An arginine stood at the edge of a largely hydrophobic, helical patch on the target, a CBS domain-containing protein from Bacillaceae. A 74-residue minibinder was modelled against this patch. All structures were predicted, and every binding outcome was computed from them rather than measured.

Target sequence: MNVAFFLIPKQEVAYLDDHFTMRQAIEKMEYHRYSAIPILTKNGKYVGTLTEGDLLWKLKHTPDLDLDKTEEILLKDVPLQRDVKPISVRTDIEGIYNLAIDQNFIPVVDDSETFIGIIRRRELIEYMFKKING

Starting binder: SPESEQKLTEEELEIILEADDKGEDPDESEIDAIIRVNMLILMIMIVQLGPANPIAKAFLRELKRLAREYKARQ

Co-folded model of the target and the binder:
Amino acid sequence: MNVAFFLIPKQEVAYLDDHFTMRQAIEKMEYHRYSAIPILTKNGKYVGTLTEGDLLWKLKHTPDLDLDKTEEILLKDVPLQRDVKPISVRTDIEGIYNLAIDQNFIPVVDDSETFIGIIRRRELIEYMFKKING
Amino acid sequence: SPESEQKLTEEELEIILEADDKGEDPDESEIDAIIRVNMLILMIMIVQLGPANPIAKAFLRELKRLAREYKARQ
């Protein structure tokens, strides 16, 4: 059993460009109702994962920043509070479950660190359900 | 029944998934967190020991009890 069995491929995943503004990030997360969303370079390399908590922290810790001014803030200047680690497409199922302890959202990369999709804890839980129930 | 205690129902699955979705939410309650932690432990036990292992079955029974408690608090 490998990563491909659980993979939600890149074409089915909303993601952010690392050159986005904070405003663009907020709007895309709101449109898709994501609490976490991957950030990619223009070449498709995984940079990190933005969360709603990261946005809240930036708003709280930037004097006079309101929603109107978020178009003036670059996404790269919004600190990422958690290190959302990717896994290799070559990772086995034990590696996936170990990371799923800490992350409900697991970015997947190939050998060149190119983003190819995600795994969600939800799909792992549904698999567990099937294994228990036979 | 003994057989029903060895399996998860669809309703129990929905409760577990709901609790897991709240794990990143500031509104996560104490019972949501307890369900999530017990579900994660069960996942590890199934990977390492298999679903038929008595320890994994004990955690399954506890998770089912917590799911009933969660529903009762709704």

That arginine, target Arg121, formed a salt bridge with binder Asp20. The binder's second and third helices supplied most of the interface.

The first variant, Ile34Glu, replaced a helix 3 residue with no lasting target contact. The complex was predicted to be more stable, and the substitution was kept. Glu34 made no lasting contact either, so the interface did not explain the gain.

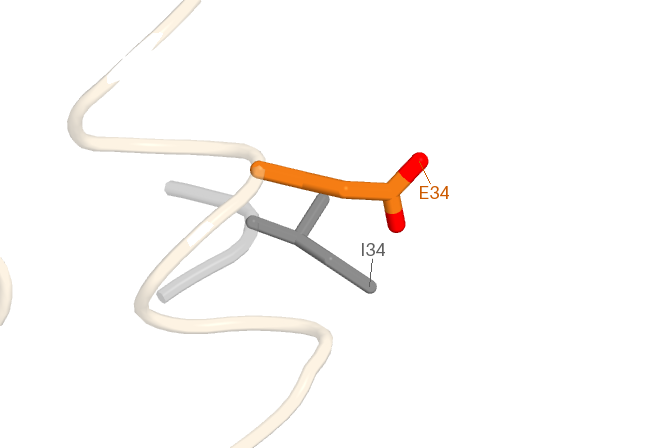
Ile34Glu, with the old side chain gray and the new one orange; target residues, blue in other close-ups, were too distant to draw. Only one of the repeated predictions is pictured each time, with dashes for its possible hydrogen bonds; only those that persist from model to model count as bonds in the text.

Leu13Gly+Leu17Val+Leu40Val+Leu60Ala shortened leucines that lay, respectively, against target Phe129, Arg122 and Ile125, Ala100 and Ile101, and Ile132. Compared with the best design so far, it produced far looser predicted binding. No reliable pose emerged, probably because so much hydrophobic surface was removed at once.

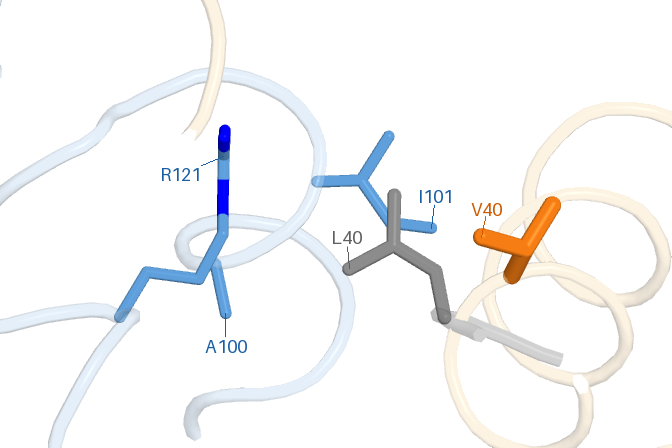
Leu40Val, with target Ala100, Ile101 and Arg121.

Asp20Phe+Glu24Asp+Met43Phe+Ile44Tyr changed the salt-bridge partners of target Arg121 and Arg82, a methionine on target Leu124 and Met128, and an isoleucine on target Tyr97. The computed effect was unfavorable. The binder shifted, Phe43 reached target Phe129 and Ile132, and both salt bridges gave way to hydrogen bonds. Lost charge pairing or added bulk may have been responsible.

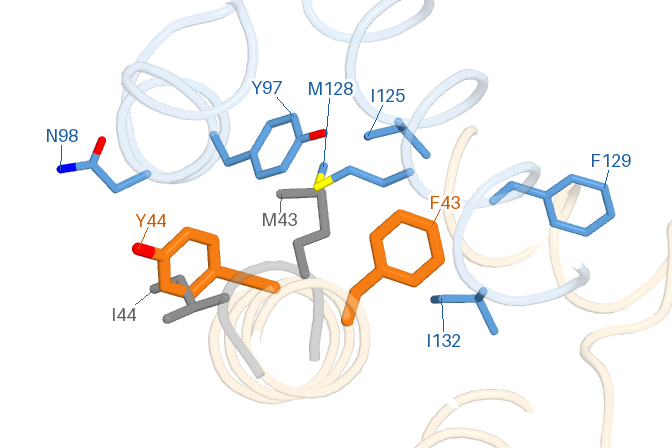
Met43Phe+Ile44Tyr in the new pose, with target Tyr97, Met128, Phe129 and Ile132.

Leu8Asn+Leu17Tyr+Ile44Leu+Val47Gln altered a loop residue on target Phe129 and Ile132, plus helical residues on target Arg122, Ile125, Tyr97 and Ile93. It was predicted to be strongly affinity-lowering. The binder could not be placed with confidence, perhaps because polar amides suited the hydrophobic patch poorly.

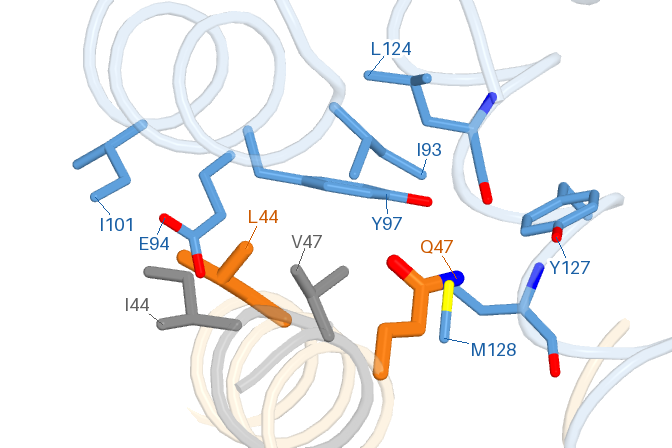
Val47Gln+Ile44Leu overlaid on the earlier pose, with target Ile93, Tyr97, Ile101 and Met128.

Ser4Asp+Ile44Leu replaced a helix 1 serine lacking steady contacts and the isoleucine on target Tyr97. The modelled verdict was improvement, and both were carried forward. Leu44 rested against target Glu94 and Asp4 found no partner, leaving the cause unclear.

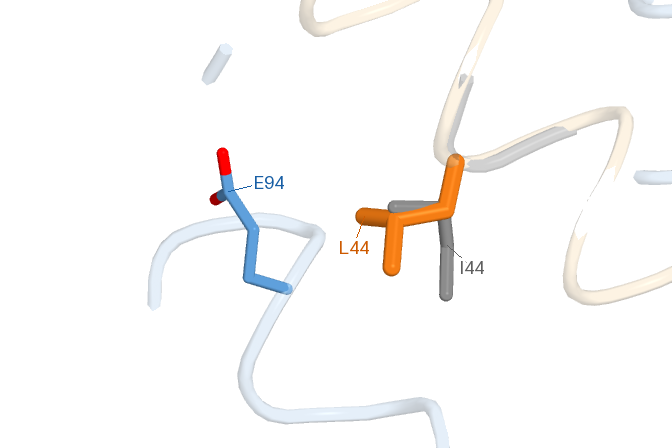
Ile44Leu in the new pose, with target Glu94.

In Glu10Lys+Leu40Ala+Leu42Ile+Leu60Ile, the old Glu10 had grazed target Phe129, Leu40 had covered target Tyr97, Ala100 and Ile101, and the other leucines had shared target Ile132. The complex was expected to be less stable. The pose shifted and neither Ala40 nor Ile42 held a contact, suggesting that lost packing outweighed a new salt bridge from binder Asp21 to target Arg122.

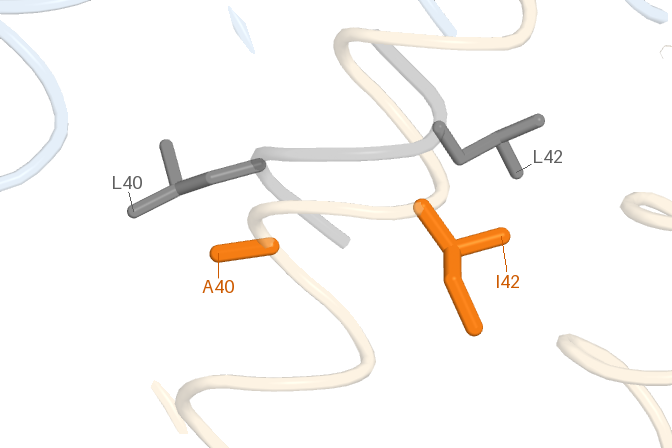
Leu40Ala+Leu42Ile in the new pose, with no target residue near enough to draw.

Glu10Gln+Arg36Tyr+Leu44Ile+Leu60Val replaced an arginine that hydrogen-bonded to the backbone of target Ile101 and sat beside target Arg121, along with residues touching target Phe129, Glu94 and Ile132. It produced tighter predicted binding and became the best design so far. In a shifted pose, Tyr36 hydrogen-bonded to target Arg121, Ile44 met target Tyr97, Ile101 and Met128, and Val60 only brushed target Ile132. Relief of charge repulsion and repacking may both have contributed.

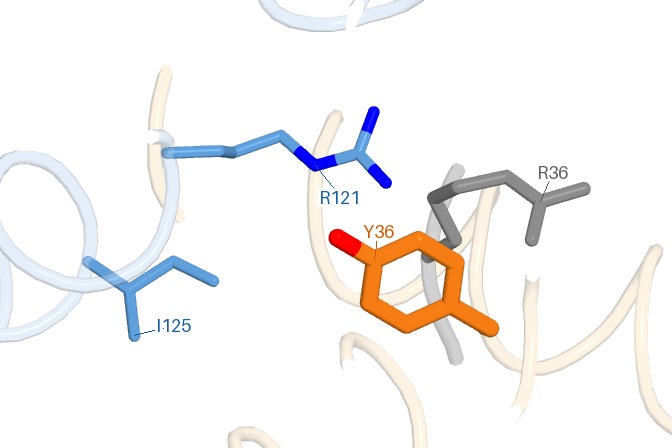
Arg36Tyr in the new pose, with target Arg121 and Ile125.

Leu17Arg+Tyr36Ser+Ile41Leu+Ile44Glu changed the leucine on target Arg122 and Ile125, the tyrosine on target Arg121, and two isoleucines beside target Ile101. The computed effect was strongly unfavorable. The binder adopted a different pose, with Arg17 on target Tyr31 and Glu44 disengaged. Placing charges at hydrophobic contacts was a likely cause.

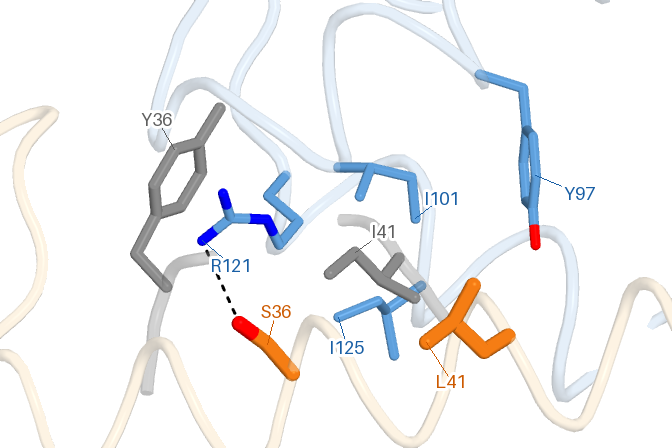
Tyr36Ser+Ile41Leu in the new pose, with target Tyr97, Ile101, Arg121 and Ile125.

Leu40Phe+Phe59His replaced the leucine on target Ile101 and Ile125 and a helix 4 residue without steady target contact. It was modelled as sharply affinity-lowering. The binder shifted, Phe40 lay on target Tyr97, and hydrogen bonds to target Asn104 and Arg121 disappeared. His59 may have disturbed the binder's own packing, or Phe40 may have fitted poorly among these neighbors.

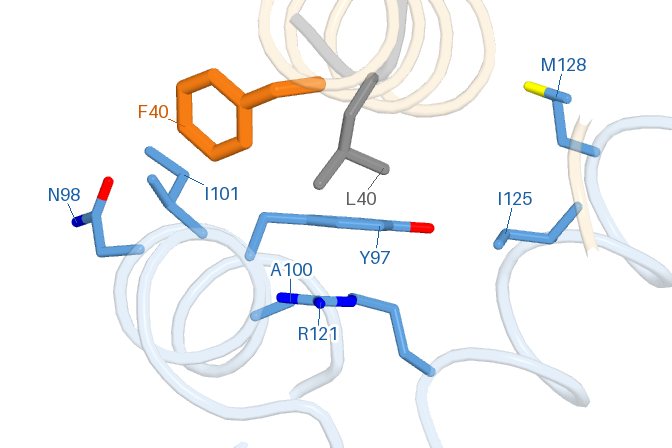
Leu40Phe, with target Tyr97, Ile101, Arg121 and Ile125.

Leu13Ile+Glu24Thr+Met43Tyr altered a contact with target Phe129, a hydrogen bond to target Asn104, and a methionine nestled among target Ile125, Met128, Phe129 and Ile132. The predicted verdict was severe impairment, with no dependable pose. A rigid, hydroxyl-bearing ring may not have fitted where flexible methionine did, though it was not tested alone.

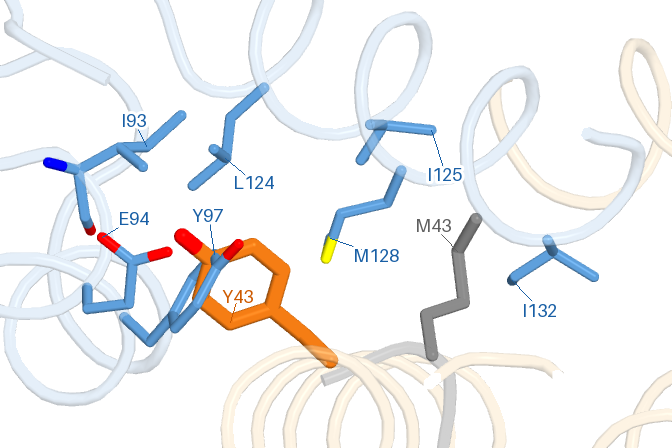
Met43Tyr overlaid on the earlier pose, with target Tyr97, Ile125, Met128 and Ile132.

Lys7Arg+Tyr36Arg+Val60Leu changed residues touching target Asn133, Arg121 and Ile132, respectively. The complex was predicted to be much less stable. Arg7 kept its contact and Leu60 sat more firmly on target Ile132, but Arg36 only skimmed target Arg121. Lost hydrogen bonds to target Arg121 and Asn104, and altered packing on target Ile125, plausibly contributed.

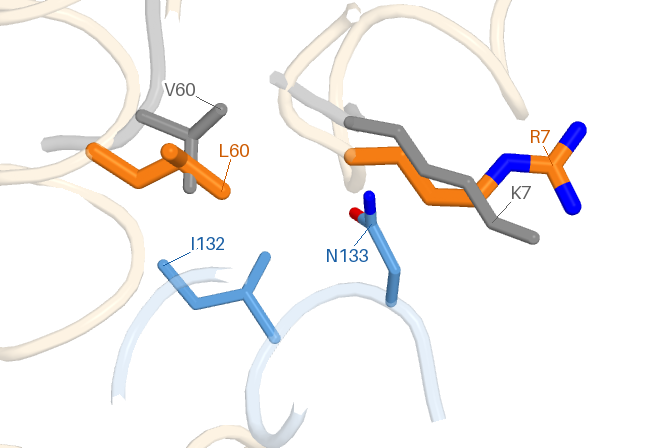
Lys7Arg+Val60Leu, with target Ile132 and Asn133.

Leu8Phe+Thr9Leu+Leu13Ala reworked the residues around target Phe129, which both leucines pressed against and the threonine grazed. Against the best design so far, it produced far looser computed binding. Phe8 left target Phe129, while Leu9 and Ala13 touched it. The original leucines probably fitted that ring better.

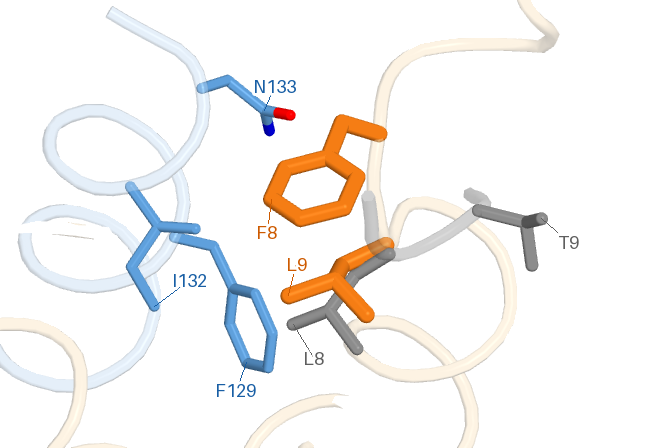
Leu8Phe+Thr9Leu in the new pose, with target Phe129, Ile132 and Asn133.

Leu8His+Tyr36Asp+Met43Phe+Ile44Asn replaced the tyrosine bonded to target Arg121 and hydrophobic residues spanning the patch from target Tyr97 to Ile132. The predicted effect was strongly unfavorable. No convincing pose remained, possibly because positions 8 and 44 now offered polar groups to a nonpolar surface.

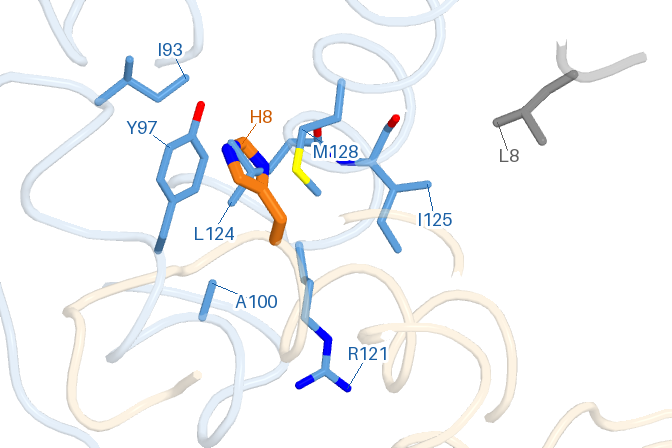
Leu8His overlaid on the earlier pose, with target Tyr97, Leu124, Ile125 and Met128.

Asp20Asn+Tyr36Arg+Leu40Phe changed the salt-bridge and hydrogen-bond partners of target Arg121, and the leucine on target Ile101 and Ile125. It was predicted to be affinity-enhancing and was kept. Asn20 hydrogen-bonded to target Arg121, and Phe40 spread across target Ala100, Ile101, Arg121, Ile125 and Met128. That coverage may have outweighed repulsion between binder Arg36 and target Arg121. Phe40 and Arg36 had each appeared in a much poorer variant, so their value seemed to depend on the accompanying residues.

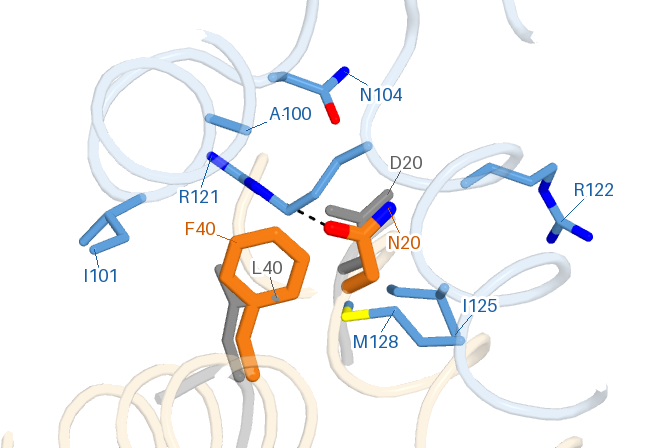
Leu40Phe+Asp20Asn, with target Ala100, Ile101, Arg121, Ile125 and Met128.

Lys7Phe+Leu17Ile+Phe40Ile+Pro51Ala replaced that phenylalanine and residues on target Asn133, Arg122, Ile125 and Ile132. The computed verdict was impairment. Ile40 reached only target Arg121 while the other new residues kept their partners, making the lost ring the likeliest cause.

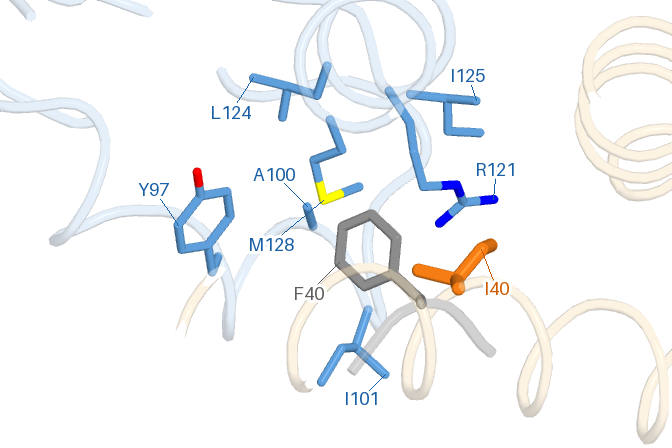
Phe40Ile, with target Ala100, Ile101, Arg121, Ile125 and Met128.

Glu24Leu changed a helix 2 residue resting against target Asn104. The complex was expected to be far less stable. Leu24 kept that contact, but binder Phe40 lost target Ile125 and Met128, and binder Leu8 lost target Ile132. A hydrophobic side chain probably suited this polar rim poorly and unsettled packing elsewhere.

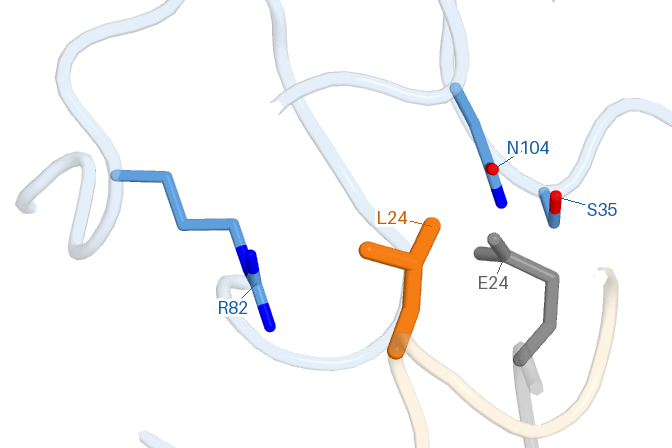
Glu24Leu, with target Ser35, Arg82 and Asn104.

The best design overall came from Asp20Asn+Tyr36Arg+Leu40Phe. It had a confidently modelled interface and was predicted to bind far better than the start. Its net changes were Ser4Asp+Glu10Gln+Asp20Asn+Ile34Glu+Leu40Phe+Leu60Val, since positions 36 and 44 had reverted.

Final binder: SPEDEQKLTQEELEIILEANDKGEDPDESEIDAEIRVNMFILMIMIVQLGPANPIAKAFVRELKRLAREYKARQ

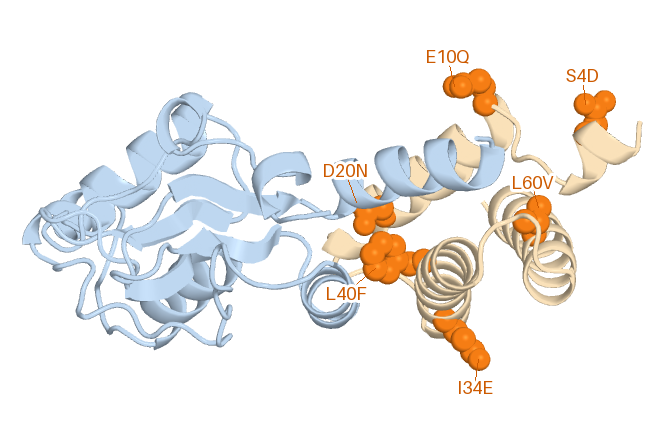
The final complex, with the target pale blue, the binder pale orange and side chains differing from the start as orange spheres.

The predictions favored a hydrophobic face on binder helix 3: a broad ring at position 40 between target Ile101 and Ile125, at least alongside Asn20 and Arg36, a flexible Met43 among target Met128, Phe129 and Ile132, and aliphatic residues at 44 and 47. Binder leucines 8, 13 and 17 extended that surface over target Phe129 and Ile125. At the rim, the favored design was polar, with binder Asn20 on target Arg121, binder Asp21 paired with target Arg122, and binder Glu24 beside target Asn104. Away from the interface, glutamate was preferred to isoleucine at 34.

The predictions disfavored leucine at binder position 24, the only loss traced to a single substitution. On the weaker evidence of combined changes, they also argued against shrinking the interface leucines, placing aromatic rings at 43, and putting polar or charged side chains at 8, 17, 44 or 47.